User: The target is the RelE/StbE replicon stabilization toxin: MEITPLSDFQIAETQTFQKAKTKLDDKLYKKITNIAYPQLRINPFFGHNIKKLKGEFEGVYRYRFGNYRLFYTIEKEKIIVAILDIKHRQKAYD

The starting antibody Fv, numbered sequentially along each chain, is: VH: QVQLVQSGAEVKKPGASVKVSCKASGYTFTYHDMNWVRQAPRQGLEWMGIIDPYSGVYRYAQKFKDRVTMTRDTSTSTVYMELSSLRSEDTAVYYCARADNIDDWLKLDYWGQGTLVTVSS VL: DIVMTQTPLSLSVTPGQPASISCRSSESLLDYDGEILLYWYLHKPGQPPQLLIYLASNRASGVPDRFSGSGSGTDFTLKISRVEAEDVGVYYCMQAYQLSLTFGGGTKVEIK

Here is the predicted structure of the unmutated complex.
């Protein structure tokens, strides 16, 4: 499937992420929404900071963002990026 | 040992199509994106596009988007690049190049040996 | 697309002498976390391109330490401290800050 910009992907924050973000400071969350989300709306599949997870986490993507890792899935048919969680890089793969 | 082995050289007429194959071995085929890069005579390197062999999702360079098709066959660990409506300026060596996704950084770490495609009347 | 400009177009070097290649990008290649998405490749005659330097300054596996990369934002340099006969070929910078990936025009290095 070729990714064409008929419309941008919508960002959907899951309940798991909603709980995680209550523990983030407001500056970090604003950086996520101002830097990461615009990139994911345009292209959630490829980028220098995007990694596809493997094994038991197949289908999950990780966006590298400073010392943090933002985890998401892509619902291609609905054109949705579902934000699952955010972790510090030292804890992201534990 | 990582290896990318491409199909042999091709001679085509203008207006024809060419399909170049790239067989991967020595790693888990679906874990790494595959890129295609070409070099025309006396020219530099030119990126053509990328395919994710796990999902089949792709992105093409704007210059080629109407003429290039990238596919893969996971059962043979092979990616394909097909270029249609060939012109003389498409004469080039075509390379597949693997993206290294292991270190969290996109880089083209292993390249195929190249496939010369000559388009002449 | 990000335009990559290399200088010089060619370089003729006495064996054992240093060489320096410049690459400039039309946009900053610095990402949010401070990494510089700039890469160097060597294309030797009769061989596919090979990765020399990633993230501006890190040598790829098996690359001799006479190769070093440096730079910031938009201005990058590849240095060869002591050119050897096996270093002959065309050197390309490449950016991976965004798709499309783009290469510089190349710098041919030859022995005089």

Reply: All structures and outcomes here come from comparing predicted interfaces, and none is measured.

User: What does the first step, heavy-chain D33Y with light-chain L99Y, do?

Reply: The variant is predicted to bind far worse than the start, which remains the reference. Originally, heavy-chain Asp33 in CDR-H1 forms a salt bridge with target Lys52, and both it and light-chain Leu99 in CDR-L3 touch target Phe46. The variant cannot be placed reliably. Lost charge and crowding are both plausible causes, but the edits cannot be separated.

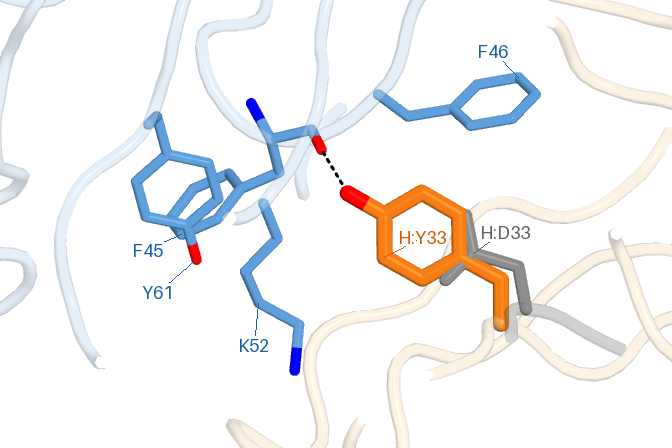
Heavy-chain D33Y is shown with the old side chain gray, the new one orange, and target Phe45, Phe46, Lys52 and Tyr61 blue. These views use one predicted model apiece and draw its polar contacts as dashes; some don't hold up in repeat predictions, and the text doesn't count them.

User: What about heavy-chain I50L with light-chain A96H?

Reply: The modelled interaction gets much weaker. In the reference, heavy-chain Ile50 in CDR-H2 rests against target Phe46, while light-chain Ala96 in CDR-L3 only grazes target His48. The new arrangement is uncertain, and either leucine's different branching or histidine's bulk might spoil the fit.

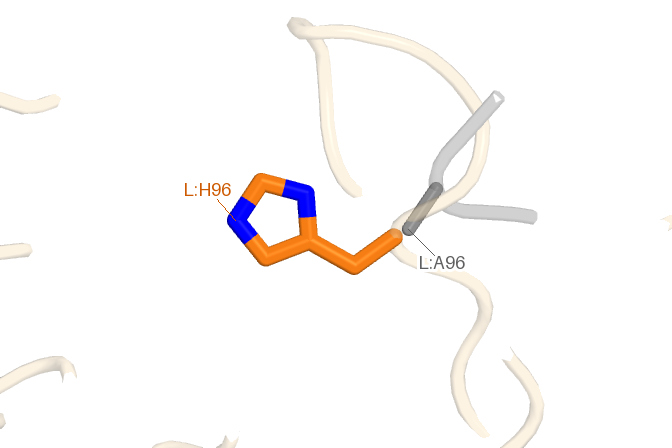
Light-chain A96H is shown with no target residue close enough to draw.

User: And heavy-chain I50W with light-chain D31W?

Reply: This pair is predicted to bind far worse, with no dependable placement. Besides changing a partner of target Phe46, it removes light-chain Asp31 in CDR-L1, which touches target His48 and pairs with Arg64. Tryptophan cannot supply that charge and may be too large at either site.

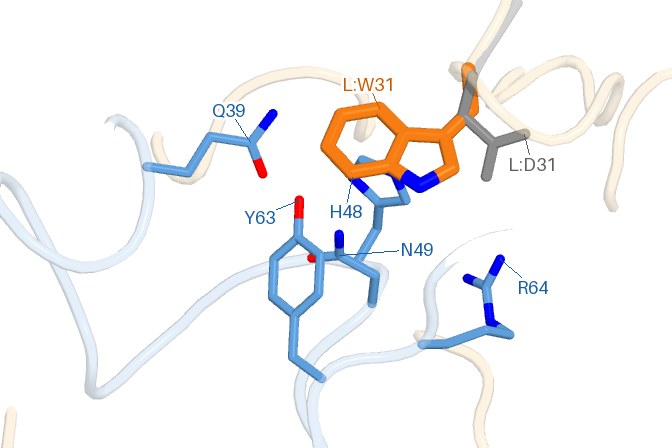
Light-chain D31W is overlaid on the reference pose near target His48, Asn49 and Arg64.

User: How does heavy-chain Y54F/Y58M fare?

Reply: Predicted binding is about the same, so the reference stays. In CDR-H2, Phe54 keeps the contact with target Glu58, while Met58 touches target Glu2 but loses Met1. Elsewhere, heavy-chain Trp105 gains contacts with target Lys52 and the Ile50 backbone, heavy-chain Leu106 reaches target Gly47, and heavy-chain Val57 leaves target Phe46. Neither tyrosine seems essential.

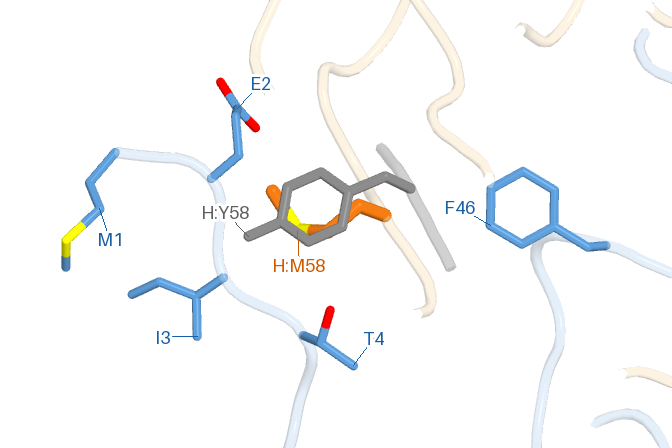
Heavy-chain Y58M appears with target Met1, Glu2, Ile3, Thr4 and Phe46.

User: What happens with heavy-chain D52W?

Reply: It makes the modelled interaction much weaker. Asp52 in CDR-H2 lies against target Phe46 and Lys52, where a small acid complements the lysine's charge. The variant's contacts are unresolved, but a large neutral ring probably suits neither the space nor the charge.

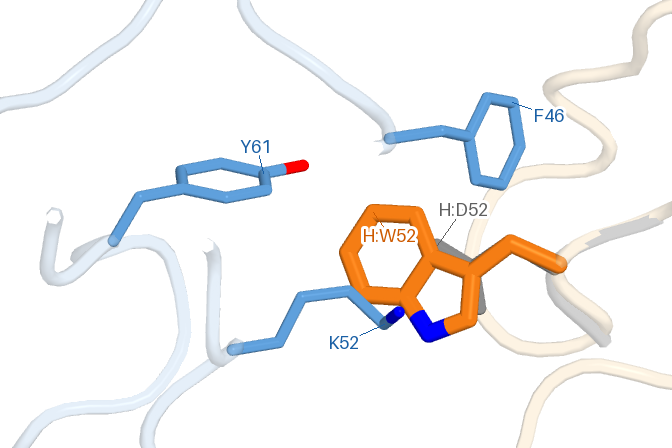
Heavy-chain D52W is superimposed on the reference pose beside target Phe46, Lys52 and Tyr61.

User: And heavy-chain W105L?

Reply: This variant is predicted to bind worse. Trp105 in CDR-H3 leans on target Arg64, and a broad aromatic face is a good partner for arginine's flat, positive end. Leucine presumably cannot replace that surface, although its own position is uncertain.

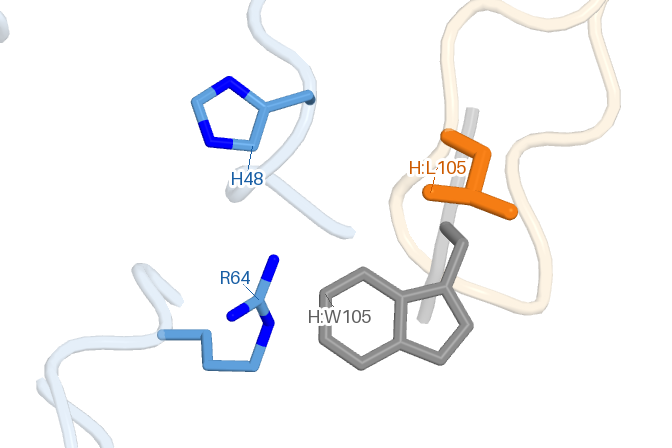
Heavy-chain W105L is shown near target His48 and Arg64.

User: What does heavy-chain I50M do?

Reply: The modelled interaction becomes far weaker, and the complex has no reliable arrangement. Methionine is hydrophobic too, so greasiness alone seems insufficient beside target Phe46. This single edit suggests that isoleucine's compact, branched shape matters.

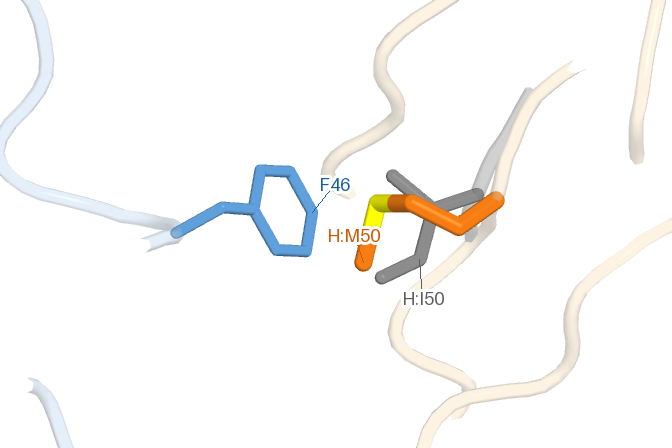
Heavy-chain I50M is laid onto the reference pose next to target Phe46.

User: How about heavy-chain Y54H?

Reply: Predicted binding is essentially unchanged, and the edit is not kept. Histidine sits against target Glu58 as tyrosine and phenylalanine do, so several kinds of flat ring appear to serve here.

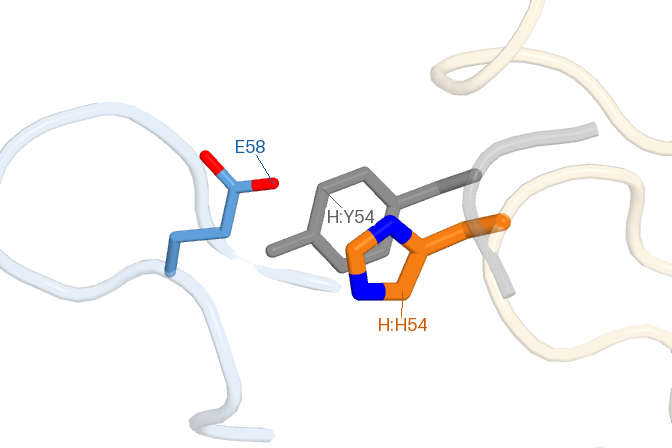
Heavy-chain Y54H appears beside target Glu58.

User: And light-chain L99I?

Reply: The modelled interaction holds steady, leaving the start as the reference. Isoleucine keeps leucine's contact with target Phe46. This position seems to tolerate a change of hydrophobic shape more readily than heavy-chain position 50.

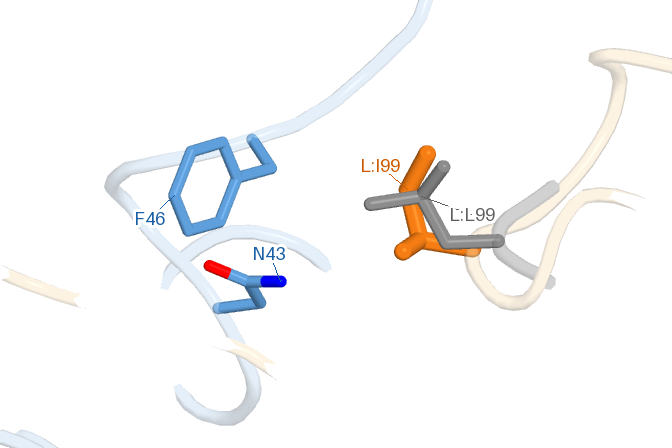
Light-chain L99I is drawn with target Asn43 and Phe46.

User: What comes of heavy-chain D52N/Y58T?

Reply: The pair is predicted to bind far worse. In the reference, Asp52 meets target Phe46 and Lys52, and Tyr58 meets target Met1 and Glu2; the new contacts cannot be assigned. Asparagine keeps aspartate's size without its charge, making lost attraction to the lysine a reasonable suspect, but threonine could also contribute.

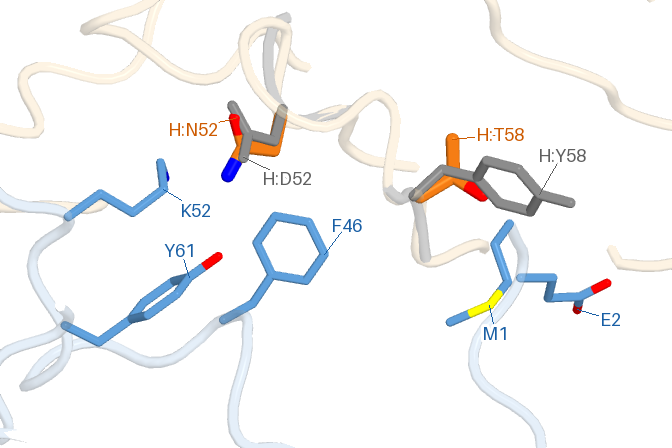
Heavy-chain D52N/Y58T is overlaid on the reference pose with target Met1, Glu2, Phe46, Lys52 and Tyr61.

User: What about heavy-chain D104G with light-chain L99V?

Reply: This variant is predicted to bind better and becomes the reference, carrying both edits forward. Heavy-chain Asp104 in CDR-H3 forms salt bridges with target Lys51 and Arg62, whereas glycine makes no consistent contact. Light-chain Val99 still touches target Phe46, and heavy-chain Leu106 gains target Gly47.

The contacts do not readily explain a gain despite two lost salt bridges. Glycine may let the loop settle differently, but neither edit is tested alone.

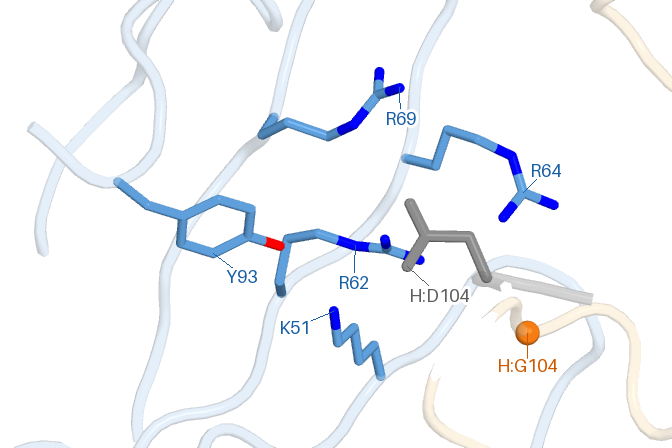
Heavy-chain D104G is shown with target Lys51, Arg62, Arg64, Arg69 and Tyr93.

User: How does light-chain L37F compare?

Reply: It leaves predicted binding about level and is not adopted. Either side chain at this CDR-L1 position touches target His48, though with phenylalanine, heavy-chain Leu106 loses its contact with that histidine. The larger ring seems to offer no net benefit.

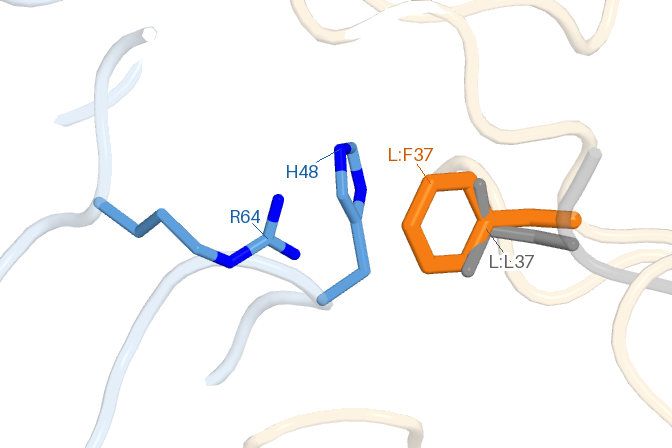
Light-chain L37F appears near target His48 and Arg64.

User: And heavy-chain Y58N?

Reply: The modelled interaction is about as strong as before, so the reference stands. There, Tyr58 touches target Met1 and Glu2 and hydrogen-bonds to the Met1 backbone; asparagine merely brushes target Phe46. Heavy-chain Arg59 gains target Asn43, while heavy-chain Val57 loses target Ile3. These contacts with the target's N-terminus appear dispensable or easily compensated.

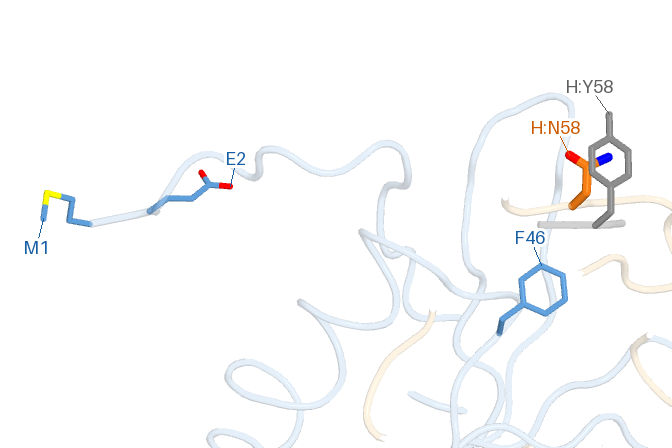
Heavy-chain Y58N is drawn with target Met1, Glu2 and Phe46.

User: What does heavy-chain I50F/W105D do?

Reply: It is predicted to bind far worse, with no trustworthy pose. The edits replace Ile50 against target Phe46 and Trp105 against target His48 and Arg64. An acid might seem a natural partner for arginine, but any such attraction fails to rescue this pair. Both positions are sensitive to single edits, so either could be responsible.

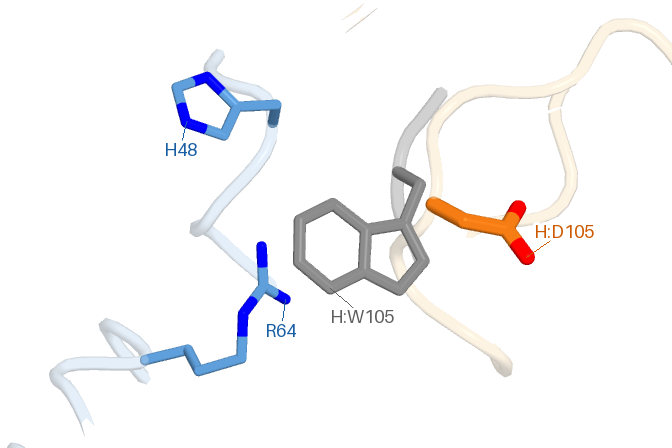
Heavy-chain W105D is superimposed on the reference pose near target His48 and Arg64.

User: How about heavy-chain D33S with light-chain Y32R?

Reply: The modelled interaction gets much weaker, and its geometry is uncertain. Serine cannot keep heavy-chain Asp33's salt bridge to target Lys52. Light-chain Tyr32 in CDR-L1 lies against target Ile35 and Phe65 and hydrogen-bonds to Lys31, a hydrophobic and positive setting that probably disfavors arginine. Each edit's share is unknown.

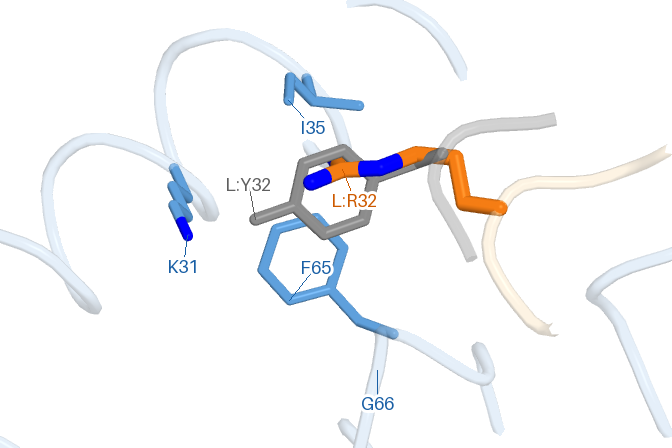
Light-chain Y32R is shown with target Lys31, Ile35, Phe65 and Gly66.

User: What happens with heavy-chain S55M?

Reply: The modelled interaction gets stronger, and this variant becomes the reference. Ser55 in CDR-H2 hardly reaches target Lys76. Methionine nestles against target Phe45 and Lys76, and its backbone hydrogen-bonds to that lysine. Heavy-chain Arg59 also gains target Pro5. The longer, nonpolar side chain likely covers surface that serine leaves open.

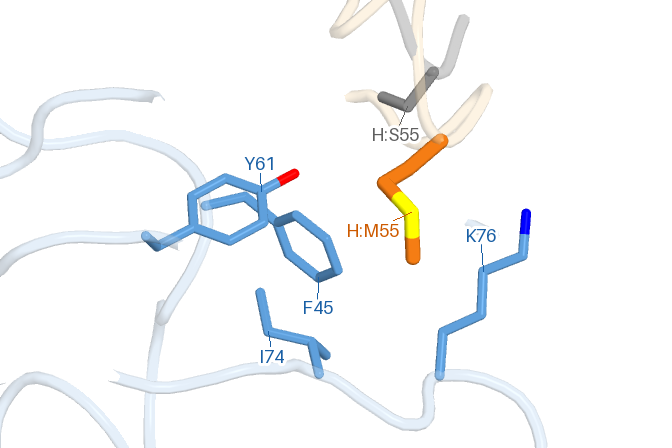
Heavy-chain S55M appears with target Phe45, Tyr61, Ile74 and Lys76.

User: And light-chain D31T?

Reply: It is predicted to bind worse, so Asp31 stays. Threonine still touches target His48 but loses the hydrogen bond to it and the salt bridge to Arg64. Heavy-chain Asp52 also loses its hydrogen bond to target Tyr61, and heavy-chain Leu106 leaves target His48. The carboxylate seems to supply something that contact alone cannot.

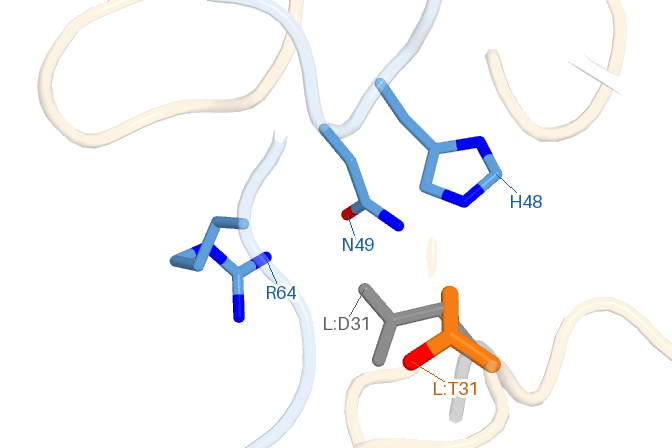
Light-chain D31T is drawn beside target His48, Asn49 and Arg64.

User: What about heavy-chain I102E?

Reply: This variant is predicted to bind far better and takes over as the reference. Ile102 in CDR-H3 simply rests against target Lys54, whereas glutamate forms a salt bridge with it. Hydrogen bonds also appear from heavy-chain Tyr31 to target Glu58 and from heavy-chain Asn101 to the target Lys52 backbone. Matching the lysine's charge probably drives the gain and may help seat the neighboring loops.

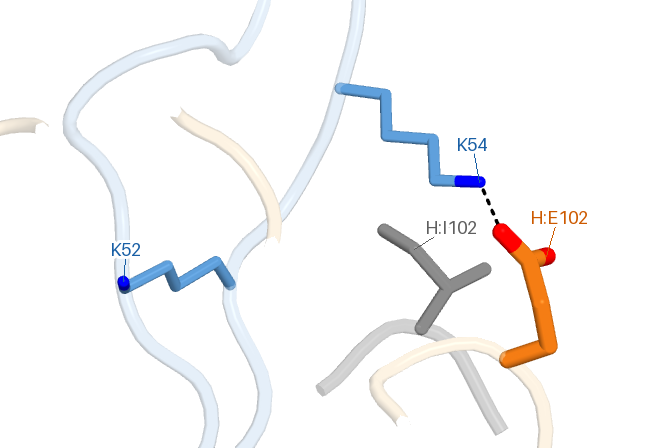
Heavy-chain I102E is shown with target Lys52 and Lys54.

User: Which design ranks highest overall?

Reply: The one carrying heavy-chain S55M/I102E/D104G and light-chain L99V. It is predicted to bind far better than the start, with a confidently modelled interface.

Its sequence is: VH: QVQLVQSGAEVKKPGASVKVSCKASGYTFTYHDMNWVRQAPRQGLEWMGIIDPYMGVYRYAQKFKDRVTMTRDTSTSTVYMELSSLRSEDTAVYYCARADNEDGWLKLDYWGQGTLVTVSS VL: DIVMTQTPLSLSVTPGQPASISCRSSESLLDYDGEILLYWYLHKPGQPPQLLIYLASNRASGVPDRFSGSGSGTDFTLKISRVEAEDVGVYYCMQAYQVSLTFGGGTKVEIK

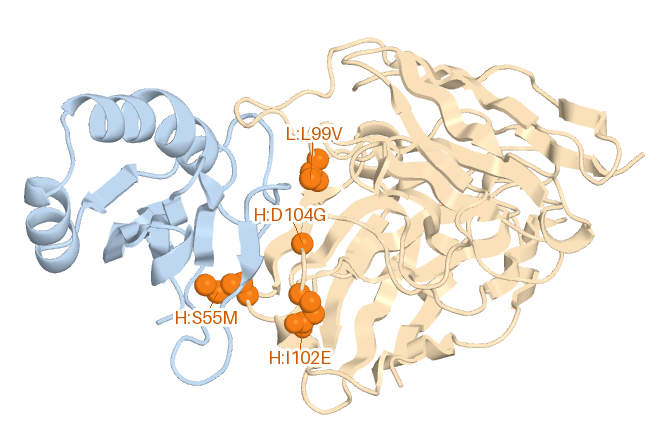
The whole final complex shows the target in pale blue, the binder in pale orange and the side chains that differ from the start as orange spheres.

User: What does this target want from a binder?

Reply: The predictions favor well-placed acids around a closely fitted hydrophobic patch. Heavy-chain Asp33 and Asp52 pair with target Lys52, heavy-chain Glu102 pairs with target Lys54, and light-chain Asp31 hydrogen-bonds to target His48 near Arg64. Not every salt bridge is needed, since the top design does without heavy-chain Asp104.

Against target Phe46, they favor isoleucine at heavy-chain 50 and an aliphatic residue at light-chain 99. Heavy-chain Met55 extends the patch to target Phe45 and Ile74, while heavy-chain Trp105 offers a broad ring to target His48 and Arg64. Light-chain Tyr32 covers target Ile35 and Phe65, though it, like heavy-chain Asp33, is only changed in paired edits.

Heavy-chain 54 and 58 and light-chain 37 allow some variety. The predictions argue against reshaping heavy-chain Ile50, shrinking heavy-chain Trp105, or replacing the acids facing target Lys52 and His48 with neutral or bulky side chains.